# Editing a minibinder against a porin from Mycobacteriaceae

The target is a porin from Mycobacteriaceae.

Target sequence: MGLPNATHQASATAVKNIGAYISLHTDAGSTQITGSDEAAGITRKQTTWNAGAWNSGLGRFVYTGSEVNIPVAAGTIKGGGIWSAVSSGTFAGSDRFAGGDVIVAGTNGSIDVTPTVMG

Starting binder: GAVVVFRRRVRADDPEAVRRAREAAARAARELAERRPNRVYMAWTVRAADENGNEWMQFGFPEPDDGPLYPSD

Predicted complex (target, then binder):
């Protein structure tokens, strides 16, 4: 039971159209609706979304963005987020890393992040 | 530099491990999609080097309500 393919595409497209600026978050997930848990000291990085494609194995329309390198301060990062701008802007939402938290110890750390939006 | 630690990860320079991990993540994502057909998800594949310079990665889909998507060793 599900939605037609066109509806899945429309929902994914609406979300990815909010923005392409990738952020890191210290709590992330369904209870973080304002993005106030954005990790201190990061600079959001702009991804480039691909044209999108239906993924029949997932039953979803999927946009994948280009990988971005985000410098991070020491701390625990629980997920990623999407914004409309490099600063301020509209928060599109966040989700936790499925593989678990990323722990950064020390200085001058960075992670490479490849985002996806699936409708 | 910094030390970055993942809980569930594979070596980026091991193509067979990467292929198996990608396939496992895709299977988990399909199961999640079947349980929640109407939700839009954001997911994150992450790469980073450890303190010895070894590159590691974890494949991302949203964490399911009932546990992690990745197979556990």

All structures and effects on binding described here are computed predictions, not measurements.

## Trial 1: V5A/Y41Q/P68Q

V5A/Y41Q/P68Q leaves predicted binding about the same, so the starting design remains the current lead. Binder Gln41 loses the tyrosine's contact with target Arg60 but keeps the backbone hydrogen bond to Met118. Binder Ala5 likewise stays paired with target Ile103, and position 68 makes no lasting contact. Reliance on main-chain bonds may explain the tolerance.

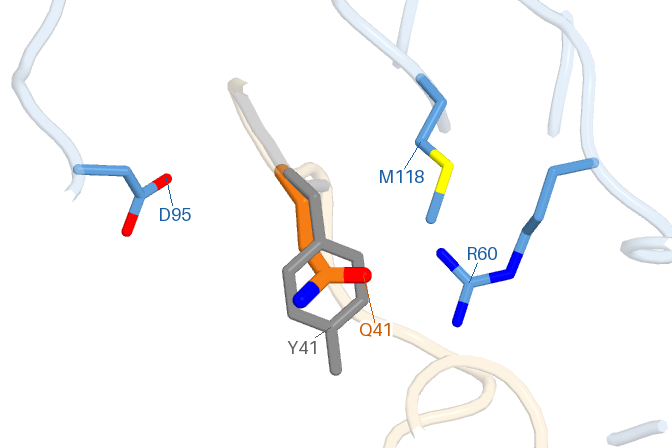
Y41Q, with the old side chain gray, the new one orange, and target Arg60, Asp95 and Met118 blue. Here and below, any dashes link polar atoms that lie close in one sampled model; the description keeps to bonds found in a majority of the models.

## Trial 2: A43K

With A43K, the modelled interface holds level, and the edit is not kept. The lysine retains alanine's backbone bonds to target Thr116 and also reaches Met118. There appears to be room for a long, flexible side chain, but little reward.

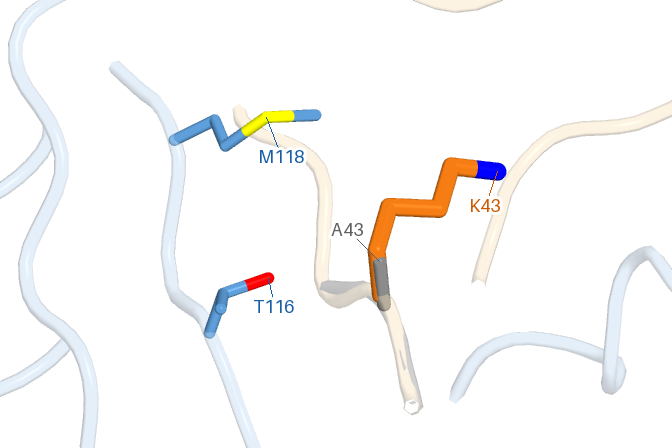
A43K beside target Thr116 and Met118.

## Trial 3: A33R/A43Q/P62S

A33R/A43Q/P62S is predicted to diminish binding and is dropped. Binder Arg33 rests against target Leu58 and Gly59, while binder Ser62 grazes target Ala98. The new glutamine reaches target Met118 but loses part of the hydrogen bonding to Thr116. The binder shifts and its first strand partly unpairs, with no single edit clearly responsible.

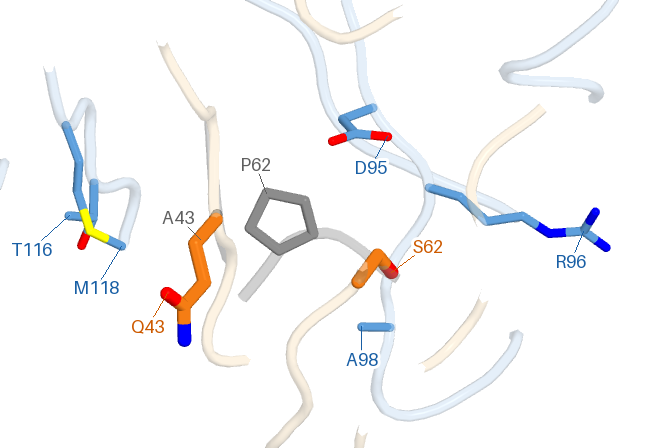
A43Q/P62S with target Asp95, Arg96, Ala98, Thr116 and Met118.

## Trial 4: V4Q/R8L/Y70F

Under V4Q/R8L/Y70F, predicted binding scarcely changes, and the current lead stands. Binder Gln4 gives up valine's hydrophobic contacts with target Val104 and Ile111, and the neighboring backbone pairing disappears. Binder Leu8 still meets target Gly99, and position 70 stays unengaged. The binder's first strand therefore seems to contribute little.

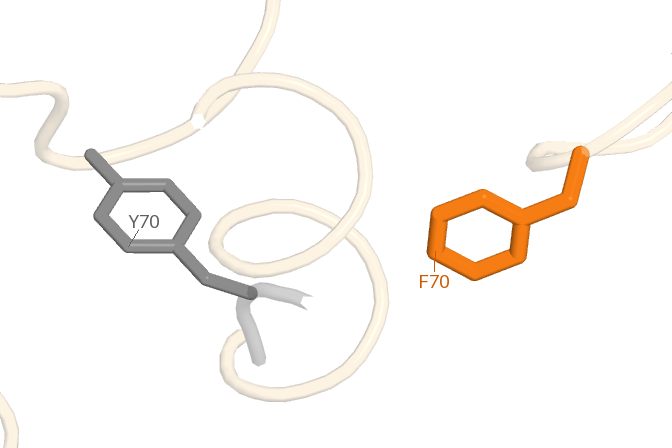
Y70F, with the old binder overlaid on the new pose and no target residue near enough to draw.

## Trial 5: R30L/V40E/Y70D

After R30L/V40E/Y70D, the modelled interface deteriorates sharply, and the set is discarded. The binder can no longer be placed reliably. Its Val40 normally sits against target Ser11, Val15 and Gly119, where a carboxylate could be costly to bury. R30L also removes a hydrogen-bond donor to the backbone of target Gly57, so the cause remains uncertain.

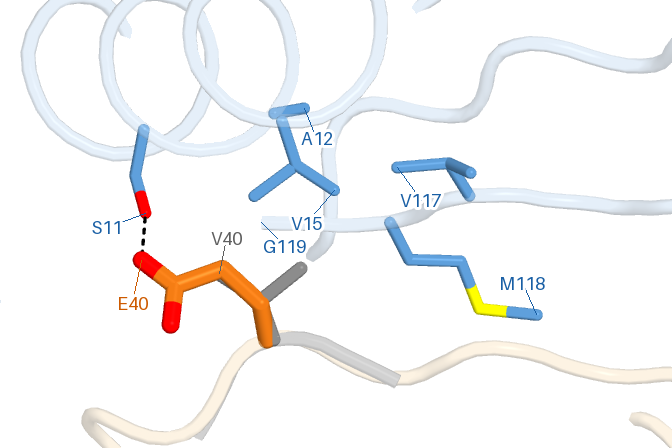
V40E among target Ser11, Val15, Val117 and Gly119.

## Trial 6: A26E/A33L/A43P

A26E/A33L/A43P is predicted to boost binding and becomes the current lead. On the binder helix, Glu26 and Leu33 now lie against target Leu58, which the alanines only brushed; the leucine also meets target Arg60 and Met118. Binder Pro43 keeps the backbone bonds to target Thr116 while nestling against that residue and Met118. Fuller nonpolar contact and a stiffer loop are plausible benefits, though their shares cannot be separated.

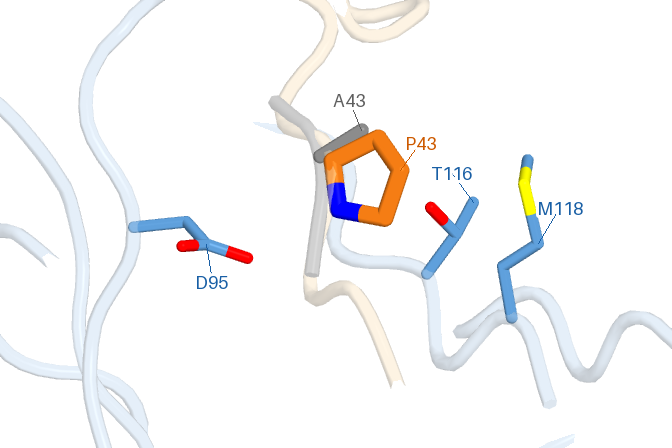
A43P with target Asp95, Thr116 and Met118.

## Trial 7: F61V

With F61V, the modelled interface improves, and the edit is carried forward. The phenylalanine leans on target Leu58, whereas the valine meets Met118. Binder Trp44 gains a hydrogen bond to the backbone of target Asp95 and contact with Thr114, and binder Pro62 also reaches that aspartate. The smaller hydrophobic side chain may let its surroundings settle closer.

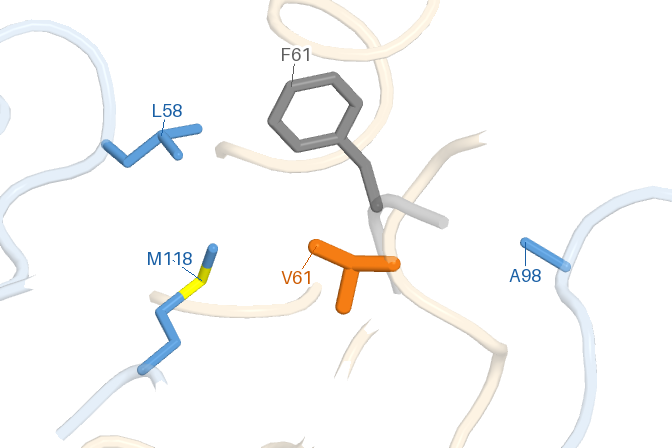
F61V near target Leu58, Ala98 and Met118.

## Trial 8: L33A/Q58A/P62V

L33A/Q58A/P62V is predicted to diminish binding greatly and is set aside. No dependable complex emerges. The edits remove the leucine covering target Leu58, the amide bonding to the backbone of target Gly99 and Gly100, and the proline beside target Asp95. Any of these losses could matter.

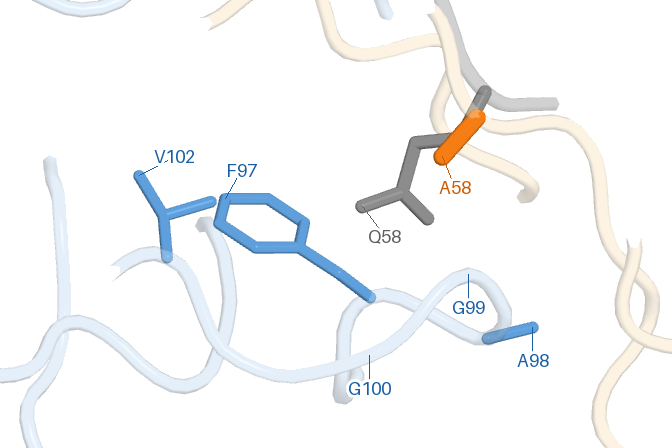
Q58A facing target Phe97, Gly99 and Gly100.

## Trial 9: G1E/P37E/W44I

G1E/P37E/W44I makes the modelled interface deteriorate severely, leaving the binder's position uncertain and the current lead unchanged. Binder Gly1 and Pro37 only skim the target. Binder Trp44, however, fills a site lined by target Ile22, Ile82, Phe97, Val113 and Pro115, and bonds to the backbone at Gly80 and Asp95. Isoleucine has neither the indole's breadth nor its NH, making W44I the likeliest cause, although it is not tested alone.

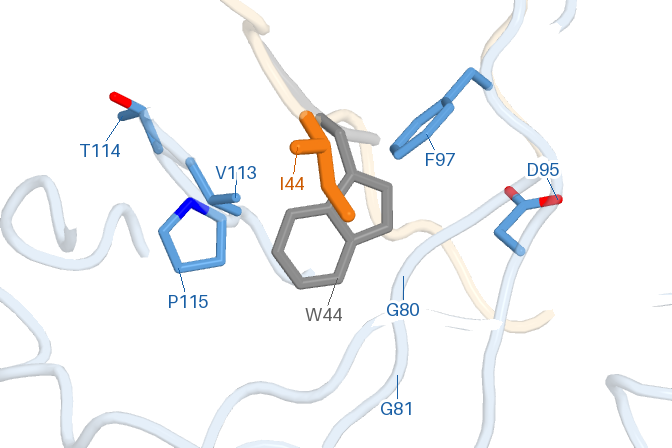
W44I amid target Gly80, Asp95, Phe97, Val113 and Pro115.

## Trial 10: G1R/A29M/R47Y

G1R/A29M/R47Y is predicted to diminish binding steeply and is not retained. The variant has no well-defined placement. In the current lead, binder Arg47 forms salt bridges with target Glu67 and Asp112, which neutral tyrosine cannot reproduce. Added bulk at lightly engaged binder positions 1 and 29 might also interfere.

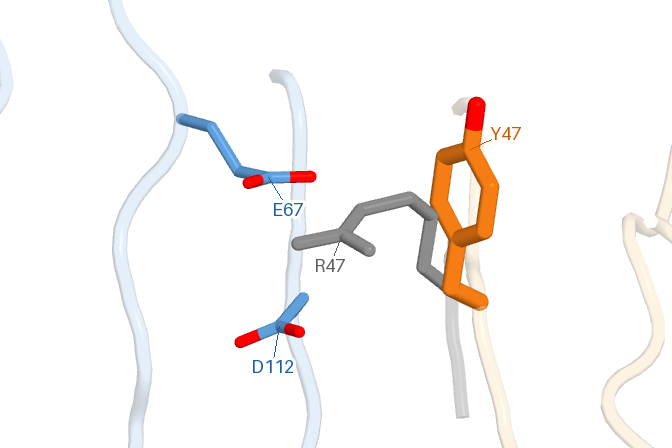
R47Y opposite target Glu67 and Asp112.

## Trial 11: F6M/P37Q/R39Y

With F6M/P37Q/R39Y, the modelled interface deteriorates markedly, and the edits are dropped. Binder Met6 still meets target Val102, while binder Gln37 loses proline's faint contacts. R39Y trades a salt bridge to target Asp95 for contact with Leu3. The binder shifts and its Arg36 takes over that bridge, so lost charge pairing alone is an incomplete explanation.

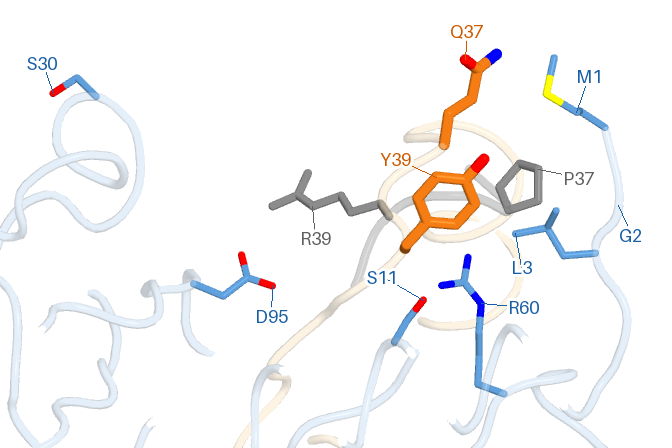
P37Q/R39Y near target Met1, Leu3, Arg60 and Asp95.

## Trial 12: P37L/Y41L/P43I

P37L/Y41L/P43I is predicted to diminish binding heavily, and the current lead stays. No credible docked arrangement remains. Binder Tyr41 and Pro43 ordinarily pair through their backbones with target Met118 and Thr116. Replacing both prolines may loosen the loop that aligns those bonds.

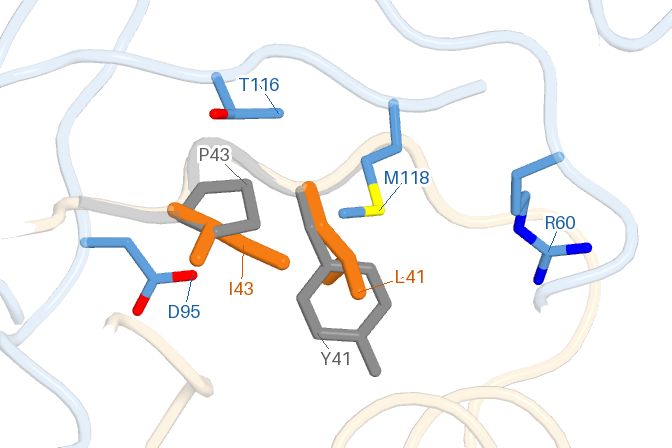
Y41L/P43I with target Arg60, Asp95, Thr116 and Met118.

## Trial 13: Y41F/M42Q/V61A

Following Y41F/M42Q/V61A, the modelled interface deteriorates drastically, and the variant, which cannot be positioned with confidence, is discarded. Binder Met42 normally lies against target Ile82 and the stretch from Ala92 to Asp95, where a polar amide may be harder to bury. The lost hydroxyl at binder position 41 and the shortened side chain facing target Met118 could add to the cost.

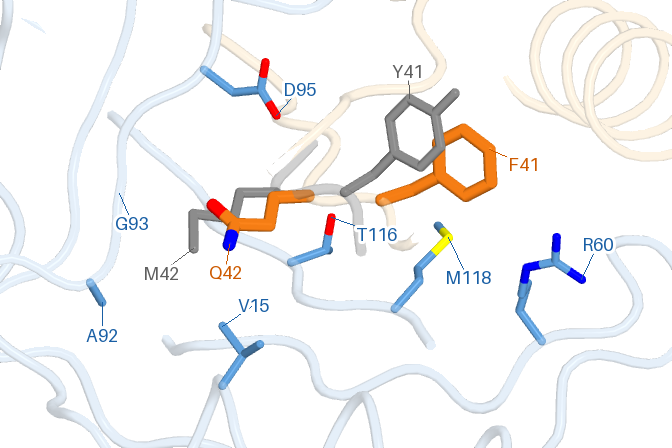
Y41F/M42Q among target Arg60, Ala92, Gly93, Asp95 and Met118.

## Trial 14: V3E/N38K/F59L

V3E/N38K/F59L is predicted to diminish binding strongly and goes no further. All three original residues make only glancing contact, yet the binder moves. Its Lys38 backbone bonds to target Arg60, while its Leu33 loses both a bond to that arginine and contact with target Leu58. Peripheral edits can apparently unseat the helix.

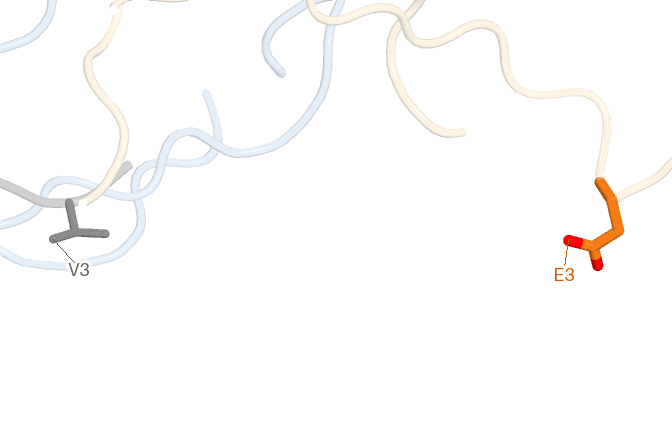
V3E, with the old binder overlaid on the new pose and no target residue within drawing range.

## Trial 15: P37Q/M42Q/V61Q

Under P37Q/M42Q/V61Q, the modelled interface deteriorates greatly, with no trustworthy placement, and the current lead is kept. Polar amides replace a loop proline and the nonpolar side chains facing target Ile82 and Met118. The recurrence of M42Q strengthens suspicion of that edit without isolating it.

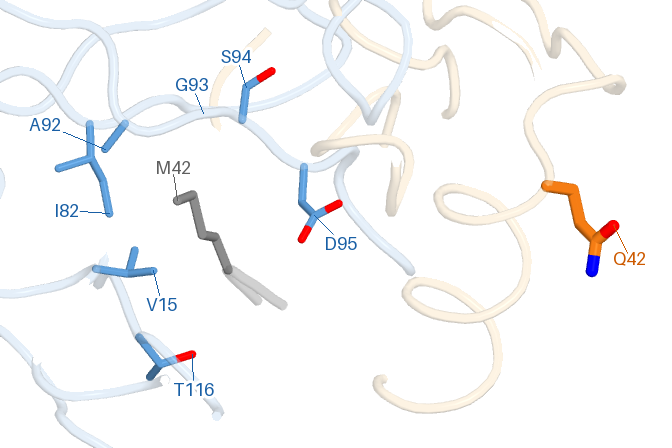
M42Q, overlaid on the earlier pose, with target Ile82, Ala92, Gly93 and Asp95.

## Trial 16: Y41R/M42A/D65T

Y41R/M42A/D65T is predicted to diminish binding severely and is rejected. The bound arrangement is unresolved, but the old contacts suggest several costs. Alanine would leave the methionine's site underfilled, and binder Arg41 would bring positive charge near target Arg60. D65T could also disturb hydrogen bonds to target Ser30.

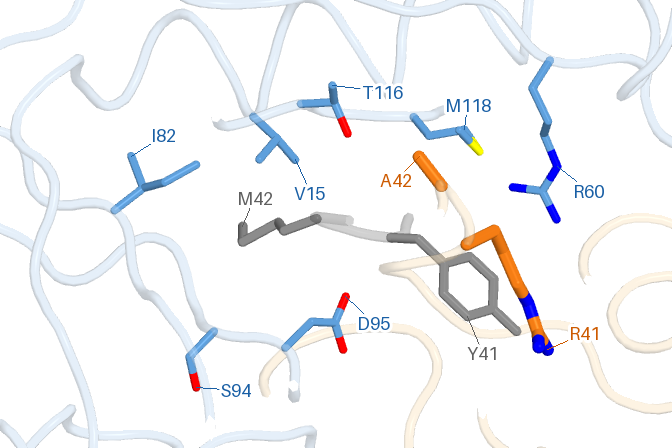
Y41R/M42A, overlaid on the earlier pose, with target Arg60, Ile82, Asp95 and Met118.

## Trial 17: F6D/N38G/P62S

With F6D/N38G/P62S, the modelled interface improves, and all three edits enter the current lead. Binder Ser62 exchanges proline's contact with target Asp95 for contact with Arg96 and a hydrogen bond to its backbone. Binder Asp6 lets go of target Val102, binder Gly38 still just brushes target Leu3, and binder Arg39 loses its salt bridge.

The serine's new bond may help, as may glycine's backbone freedom. P62S also appears in the unfavorable trial 3, without that bond, so any benefit probably depends on context.

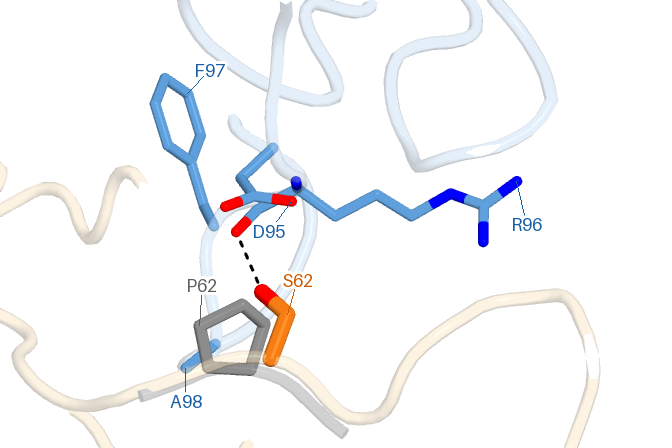
P62S alongside target Asp95, Arg96, Phe97 and Ala98.

## Trial 18: V4I/V5A/P43L

V4I/V5A/P43L is predicted to diminish binding sharply and is not adopted. Binder Ile4 remains marginal, and binder Ala5 gains backbone pairing with target Asp101. The new leucine keeps the backbone bond to target Thr116 but loses proline's snug fit against it. Nearby hydrogen bonds to target Arg60 and Gly80 vanish, suggesting a disturbed central loop for which the first strand cannot compensate.

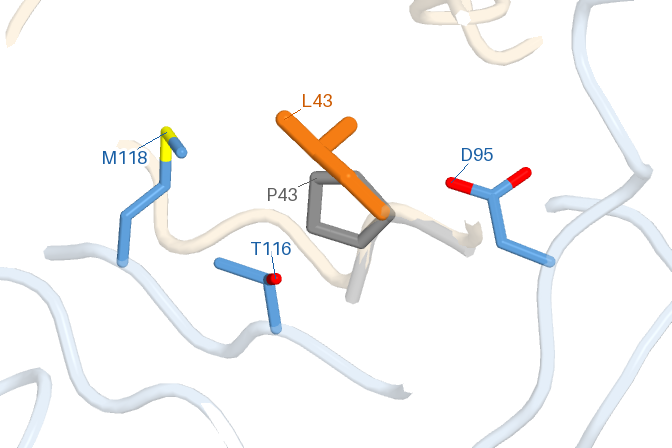
P43L beside target Asp95, Thr116 and Met118.

## Trial 19: R7I/R39D/R47A

After R7I/R39D/R47A, the modelled interface deteriorates steeply, no reliable complex forms, and the current lead stands. Binder Arg7 has little contact to lose, but R47A removes the partner of target Glu67 and Asp112. R39D also puts negative charge near target Asp95. Poorer charge complementarity is a reasonable inference.

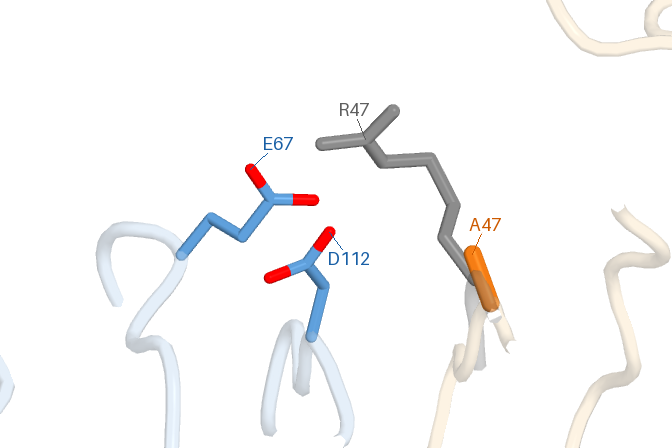
R47A opposite target Glu67 and Asp112.

## The resulting design and what the target favors

The best design comes from trial 17 and carries F6D/A26E/A33L/N38G/A43P/F61V/P62S. Together, these edits are predicted to boost binding greatly over the start.

Final binder: GAVVVDRRRVRADDPEAVRRAREAAERAARELLERRPGRVYMPWTVRAADENGNEWMQFGVSEPDDGPLYPSD

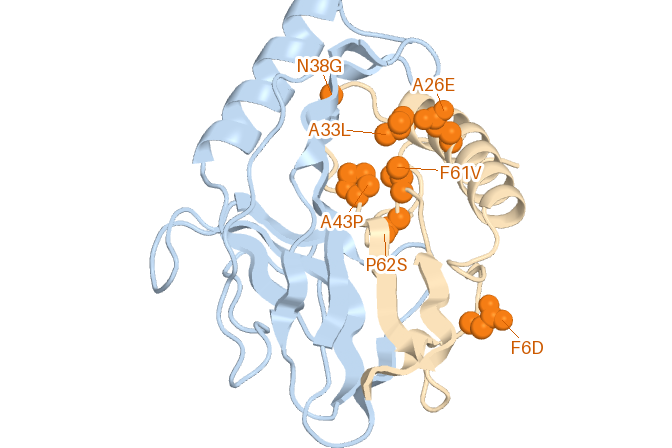
The final complex, with the target pale blue, the binder pale orange, and side chains that differ from the start as orange spheres.

The predictions favor a binder whose residues 41 to 47 pair through their backbone with the target strand from Asp112 to Met118. In and beside this segment, they favor nonpolar Val40 against target Val15, flexible, hydrophobic Met42 against target Ile82, the broad indole of Trp44 beside target Phe97, and positive Arg47 facing target Glu67 and Asp112. Proline suits binder position 43, where alanine and lysine are also accommodated.

Around this core, the favored binder has Leu33 over target Leu58, compact Val61 against target Met118, and polar Gln58, Ser62 and Asp65 bonding to the target's backbone. Its first strand appears to matter less.

The predictions argue against polar replacements at binder positions 40 and 42, smaller side chains at 42 and 44, leucine or isoleucine at 43, and loss of arginine at 39 or 47. Only the gain from F61V is traced to a single edit; the other preferences are inferred from contacts and from edits made together.